# Minibinder substitutions against a bacterial type I site-specific deoxyribonuclease

Target sequence, possibly a single domain of the enzyme: MVQFLQAKEVTLRNLINHFQLQFIEDKHFFGEWQQDLEAISEQEKELLDKIKTGYLNLLNYPPFLETSVRMTVLDPLLFIGNFYLFPFQIKAEESVEIITEEQDLIIKGRLDTLILKEQLWVMIIESKRVIYSVEVGLPQLLAYLMVNPHPNRPNYGMLTNGSEFLFVKLLWDGKPLYGTSRLFAMRNPGDLYEVLKILKHLCQLI

Starting minibinder, 73 residues: SITRTPRIKARIGDDKIVDQDYYSVGSHNLVVVEIYRQDPDDPGKWRLEKTTVYVDREPAHSPEELEARLRQQ

Computed backbone of the complex, before any changes:
């Protein structure tokens, strides 16, 4: 019997059992989120400060839905990082259907945000409502990272709920291995600056 | 030795299928990636656009190169 899951219903246990997904705790596995980060300009900092100010203001006017997180936090962040400009392009809501024929499992979903550089997938971003932990999106993001058509490169992603940001690396080495950054938070001074630095850095490595 | 690894097939958007098949052969990790596109003149028919074989994440550009790299230990 074929099992059908929405991508948002996928669990880490599903990915472990079906694909031998393995979490790598060694900090050297995903060292690139900490290495060679370029400083951002004072103008970029000023604009990021506006994102934070707007976020804090809008928390007073619930509900803070996923679409609101994208519109007020994620999209401005991508604009400041020049991800709408050459050599990048963005695709939103790209449909994905993943089939595991041996186990009769079909996973259906839509990629929230895909950043491409000259047709290569460089970053997959999944956003969630502010009331959910970013961990809620981790299995969904990992499933999308596993279907990246460029298996000769590390696959990078980011999770956000507007208040928190988490970077994820997936790499195939006999089986899918993943690791994460530390958690970044809007309320921690300087963290939103680090998020932009990391986004720029990871998207340039590809 | 050959280790079984799950095959991943994904339809991305309306016009692309990515089929990824992973193997471990001796000390090497292989990935066979096939990309299919929907025929623009005949919806519902899929054409193999590209096949790439990666050995330890590096593309092999010919069957001869593939054999040579697999013989390396």
């Amino acid at each position: 019997m074929v099992q059908f899951l929405q991508a948002k219903e996928v669990t880490l246990r599903n990915l472990i059992n079906h694909f031998q997904l393995q979490f790598i705790e060694d900090k050297h596995f995903f060292g690139e989120w900490q290495q060679d980060l370029e400083a951002i300009s004072e103008q970029e900092k000023e604009l990021l400060d506006k994102i934070k100010t707007g976020y804090l203001n809008l928390l007073n006017y619930p509900p803070f839905l996923e679409t609101s997180v994208r519109m007020t936090v994620l999209d401005p962040l991508l604009f400041i990082g020049n991800f709408y400009l050459f050599p990048f392009q963005i695709k939103a809501e790209e449909s994905v259907e993943i089939i595991t024929e041996e186990q009769d499992l079909i996973i259906k979903g839509r990629l929230d945000t895909l950043i491409l550089k000259e047709q290569l997938w460089v970053m997959i971003i999944e956003s969630k409502r502010v009331i959910y932990s970013v961990e809620v999106g981790l299995p969904q993001l990992l499933a999308y990272l596993m279907v990246n058509p460029h298996p000769n490169r590390p696959n990078y992603g980011m999770l956000t709920n507007g208040s928190e940001f988490l970077f994820v690396k997936l790499l195939w080495d006999g089986k899918p291995l993943y690791g994460t950054s530390r958690l970044f938070a809007m309320r921690n001074p300087g963290d939103l600056y680090e998020v932009l630095k990391i986004l720029k850095h990871l998207c340039q490595l590809i | 030795s050959i280790t079984r690894t799950p095959r991943i097939k994904a339809r991305i958007g309306d016009d692309k299928i990515v089929d990824q098949d992973y193997y471990s052969v001796g000390s090497h990790n292989l990935v066979v990636v096939e990309i299919y596109r929907q025929d623009p003149d005949d919806p519902g028919k899929w054409r193999l656009e590209k096949t790439t074989v990666y050995v330890d994440r590096e593309p092999a550009h010919s069957p001869e190169e593939l054999e040579a790299r697999l013989r390396q230990q």

## The site

The binder's first strand pairs with a target strand: binder Lys9, Arg11 and Gly13 form backbone hydrogen bonds with target Ile99, Glu97 and Ser95. Alongside, the binder's sheet covers a largely nonpolar surface that includes target Phe19, Trp121, Val147, Pro149, Pro151 and Trp172.

All structures and binding outcomes here are computed, not measured. Each candidate makes substitutions in the running best binder and is compared with it.

## The sheet face and the Arg57 loop

Mutant: p.Ala10Val with p.Ser24His; predicted classification: affinity-reducing. Binder Val10 touches target Ile98 and Val147 as alanine does, while His24 loses serine's faint contact with target Gly174. Binder Gln20 also loses its hydrogen bond to the backbone of target Asn148. The branched valine may crowd a close fit, but neither substitution is tested alone.

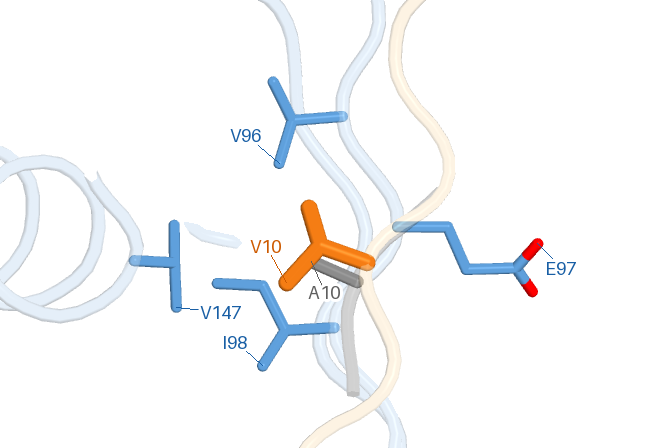
Binder p.Ala10Val beside target Ile98 and Val147, with the old side chain gray, the new one orange and target residues blue. Dashes in these pictures mark polar contacts in a single prediction; the discussion ignores those that don't recur across predictions.

The predicted affinity of the p.Arg11His, p.Val33Trp variant decreases. In the running best, binder Arg11 pairs with target Glu97 through its backbone, and binder Val33 rests on target Pro151. Tryptophan may be too bulky there, but the candidate cannot be placed reliably, so its contacts are unknown.

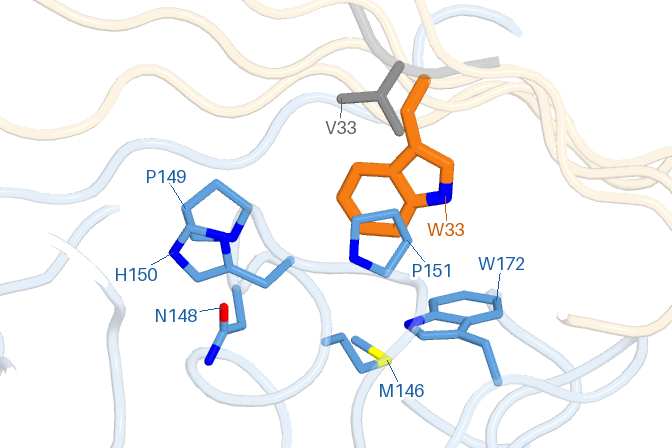
Binder p.Val33Trp near target Pro149, Pro151 and Trp172.

The p.Arg57Gly variant is expected to bind less strongly. Binder Arg57 reaches from a loop to lie against target Asn152 and Leu171, whereas glycine only grazes Asn152. Removing the side chain probably costs packing and may loosen the loop.

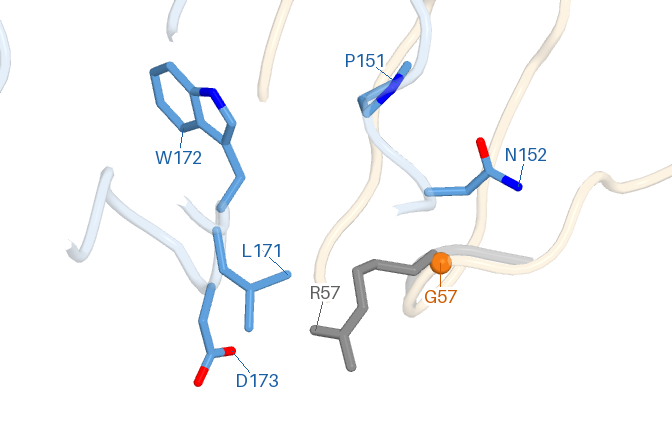
Binder p.Arg57Gly near target Asn152, Leu171 and Trp172.

## Around target Phe19, Trp121 and Trp172

Mutant: p.Ile12Met with p.Tyr22Trp; predicted classification: affinity-reducing. Binder Ile12 sits against target Glu94 and Trp121, and binder Tyr22 both touches and hydrogen-bonds to target Trp172. A more flexible chain and a larger ring could each disturb this fit, but the modelled complex is too uncertain to tell. The starting design remains the running best.

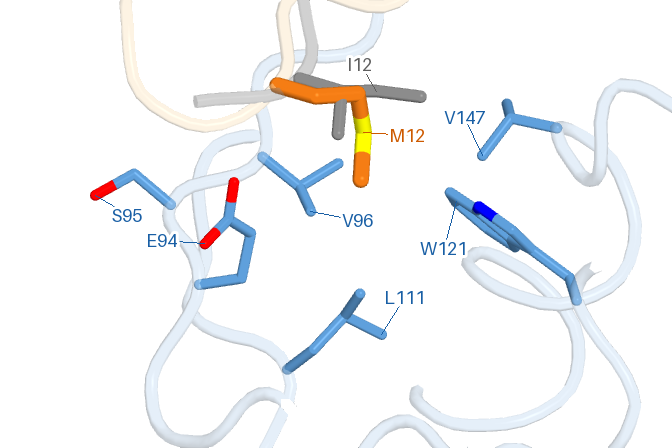
Binder p.Ile12Met near target Glu94, Val96 and Trp121.

The computed affinity of the p.Pro6Arg, p.Val18Ile variant increases. On the binder's first strand, Pro6 only brushes the target, whereas Arg6 lies against target Phe19 and hydrogen-bonds to its backbone and to target Gln20. On the second strand, the larger Ile18 keeps valine's contact with target Pro149 and also reaches Trp121.

Elsewhere, binder Ile12 gains contact with target Val96, and binder Val31 and Arg57 with target Trp172, while binder Asn29 loses its hydrogen bond to target Asp173. Longer reach plausibly helps at either substituted position. Both substitutions are carried forward.

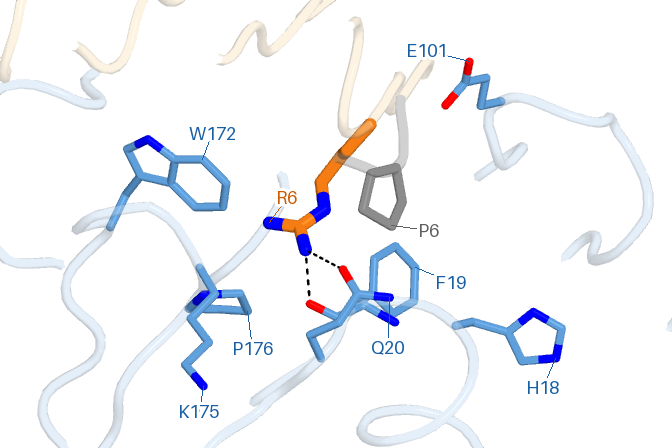
Binder p.Pro6Arg near target Phe19, Gln20 and Trp172.

The p.Arg6Leu, p.Val33Met variant is predicted to bind far less strongly. Leucine cannot form the side-chain hydrogen bonds that binder Arg6 makes with target Phe19 and Gln20, and methionine replaces a compact valine against target Pro151. Either could matter, and no dependable arrangement emerges for this candidate.

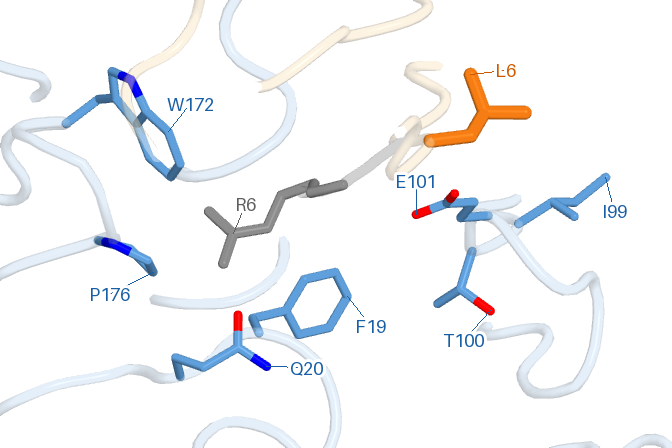
Binder p.Arg6Leu, laid onto the earlier design's pose, near target Phe19, Gln20 and Trp172.

## The outlying helix and the paired strand

Mutant: p.Glu67Ala; predicted classification: affinity-neutral. Neither side chain at this position in the binder's helix holds a contact with the target. Target Trp172 gains contact with binder Ile8 and loses it with binder Val31 and Arg57, with no evident net effect. The substitution is not kept.

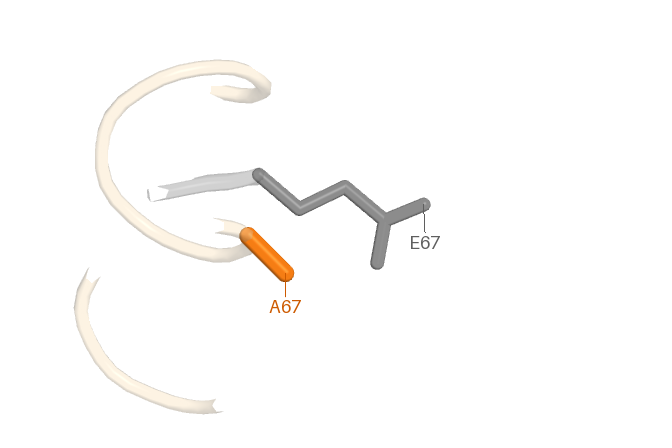
Binder p.Glu67Ala, with no target residue close enough to draw.

The p.Arg11Thr variant's predicted affinity is maintained. Threonine suits a strand and preserves the backbone pairing with target Glu97, which probably explains the tolerance. A salt bridge appears between binder Asp15 and target Lys91 without clear benefit, and the binder keeps Arg11.

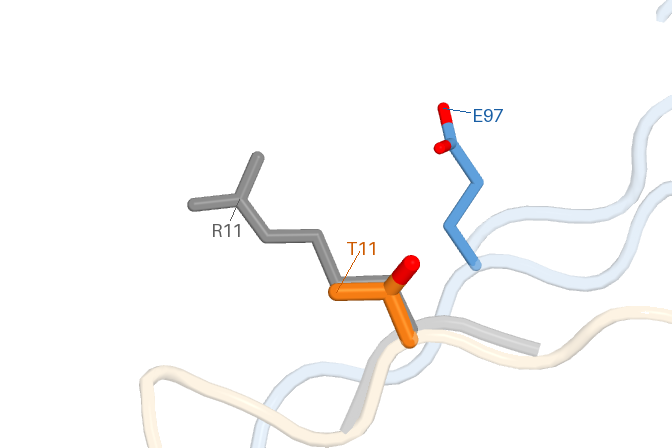
Binder p.Arg11Thr beside target Glu97.

## The sheet over target Val147 and Trp172

The p.Gln20Met, p.Tyr22Phe variant is expected to bind more strongly. On the binder's second strand, Gln20 hydrogen-bonds to the backbone of target Val147 and Asn148; Met20 instead packs against Val147. Binder Phe22 keeps tyrosine's ring contact with target Trp172, which gains contact with binder Ile8 and loses it with binder Val31 and Arg57. Nonpolar groups may suit this patch because they shed water more easily on burial. The pair joins the running best.

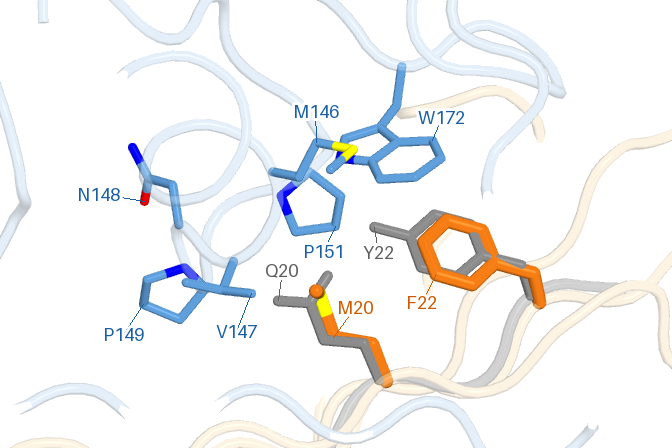
Binder p.Gln20Met and p.Tyr22Phe near target Val147, Asn148 and Trp172.

Mutant: p.Thr52Ser; predicted classification: affinity-enhancing. Neither residue at this fourth-strand position makes a lasting target contact, so direct contacts do not explain the result. The effect may be indirect: binder Arg57 regains a hydrogen bond to the backbone of target Trp172 and adds a salt bridge with target Asp173. Ser52 is carried forward.

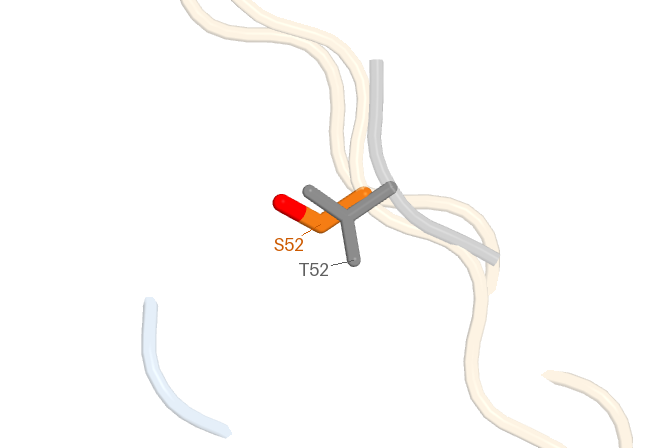
Binder p.Thr52Ser, with no target residue near enough to show.

The modelled affinity of the p.Met20Gln, p.Phe22Tyr variant decreases. This reversal restores hydrogen bonds from binder Gln20 to the backbone of target Val147 and Asn148, and from binder Tyr22 to target Trp172. These bonds apparently do not repay the cost of burying polar groups. The result supports the nonpolar pair without separating its members.

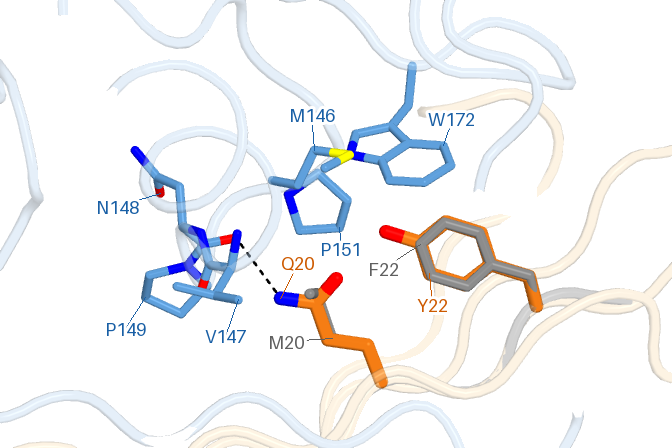
Binder p.Met20Gln and p.Phe22Tyr near target Val147, Asn148 and Trp172.

## The periphery and the Trp121–Val147 patch

The p.Tyr36Phe, p.Glu67Ala variant is predicted to bind about as strongly as the running best. It removes a hydroxyl from the binder's third strand and a charge from its helix. Neither position engages the target steadily before or after, and neither substitution is kept.

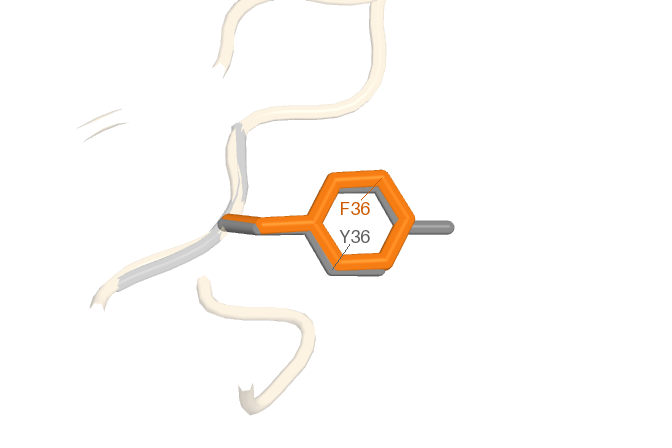
Binder p.Tyr36Phe, with no target residue within drawing range.

Mutant: p.Ile12Asn; predicted classification: strongly affinity-reducing. Binder Ile12 fits against target Glu94, Val96 and Trp121, but asparagine retains only Trp121. Neighbouring binder Gly13 also loses a hydrogen bond to target Ser95. A polar amide seems a poor replacement for the hydrocarbon that anchors this end of the strand.

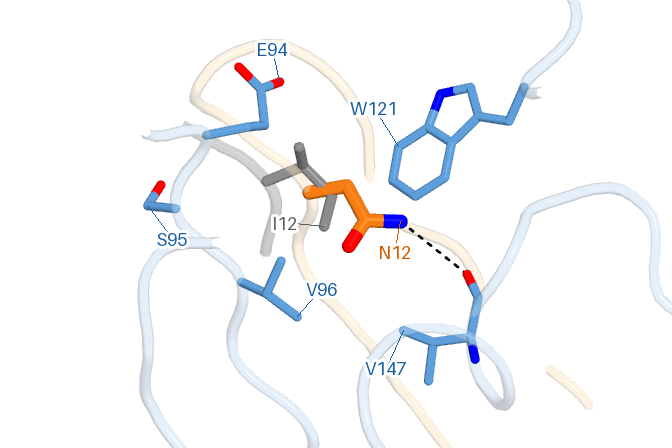
Binder p.Ile12Asn near target Glu94, Ser95, Val96 and Trp121.

The p.Met20Val variant's computed affinity falls sharply. Methionine reaches target Val147, while the shorter valine holds no target contact. Among other shifts, binder Ile18 loses its packing with target Trp121, and binder Arg57 with target Asn152. Position 20 appears to need length as well as nonpolar character.

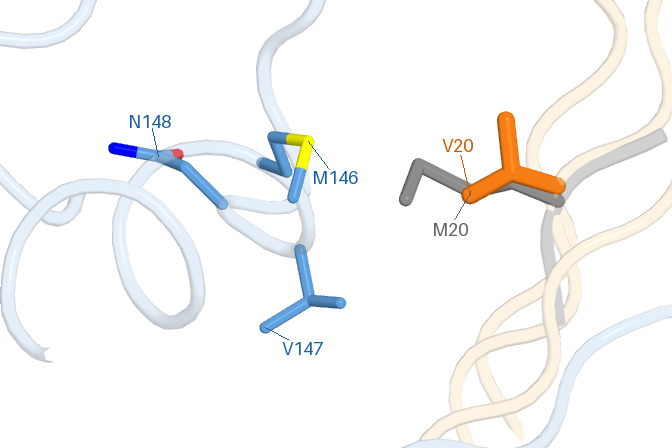
Binder p.Met20Val near target Met146, Val147 and Asn148.

## The binder's first and second strands

The p.Arg7His, p.Ile18Met variant is expected to bind less strongly. Binder His7 has backbone pairing and packing with target Glu101 in place of arginine's salt bridge. Binder Met18 keeps target Pro149 but trades Trp121 for Val147. Binder Met20 meanwhile shifts from target Val147 to Pro151, and binder Ile12 loses target Val96. The lost charge pair, the rearranged packing or both may be responsible.

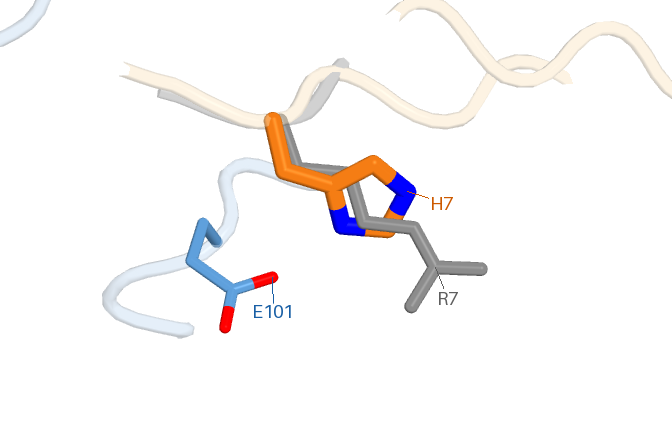
Binder p.Arg7His beside target Glu101.

Mutant: p.Thr3Val with p.Ser24Arg; predicted classification: affinity-neutral. Neither the old nor the new side chains touch the target consistently, so the added nonpolar surface and charge apparently find no partner. The running best is unchanged.

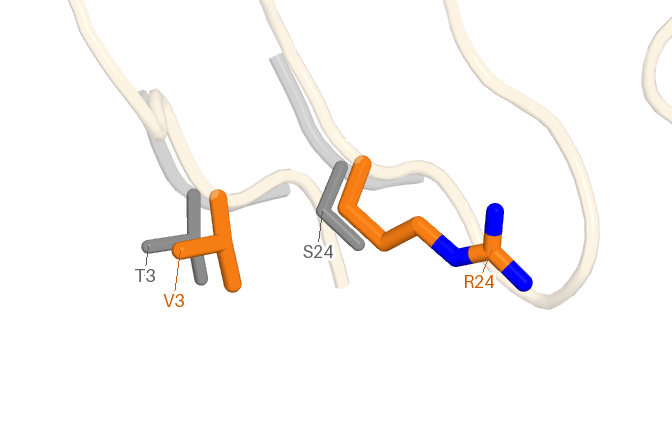
Binder p.Thr3Val and p.Ser24Arg, with no target residue close enough to draw.

## The whole interface

The best design carries p.Pro6Arg, p.Val18Ile, p.Gln20Met, p.Tyr22Phe and p.Thr52Ser. It is predicted to bind far more strongly than the start, and its interface is modelled with confidence.

Final sequence: SITRTRRIKARIGDDKIIDMDFYSVGSHNLVVVEIYRQDPDDPGKWRLEKTSVYVDREPAHSPEELEARLRQQ

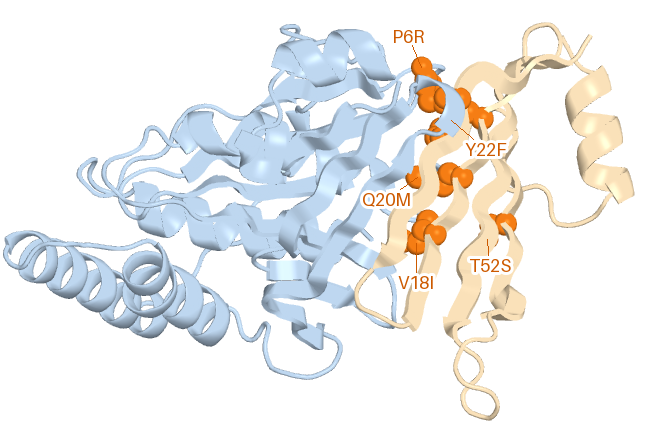
The final complex, with the target pale blue, the binder pale orange and side chains that differ from the start as orange spheres.

The predictions favor a binder strand that pairs with target Ser95, Glu97 and Ile99, backed by well-fitted nonpolar side chains. Single substitutions give the clearest support for binder Ile12 against target Val96 and Trp121, a long nonpolar Met20 against target Val147, and an arginine at binder position 57 along target Asn152 and Leu171. Binder position 11 accepts arginine or threonine, and serine is favored over threonine at 52, probably indirectly.

With less certainty, because the substitutions come in pairs, the predictions favor binder Ile18 against target Trp121, binder Phe22 against target Trp172, binder Arg6 hydrogen-bonding near target Phe19, and binder Arg7 paired with target Glu101. They also lean toward compact side chains at binder positions 10 and 33. They disfavor a polar amide at 12, a short side chain at 20, the more polar pair at 20 and 22, and glycine at 57, and they show little to gain from the substitutions tried at 3, 24, 36 and 67.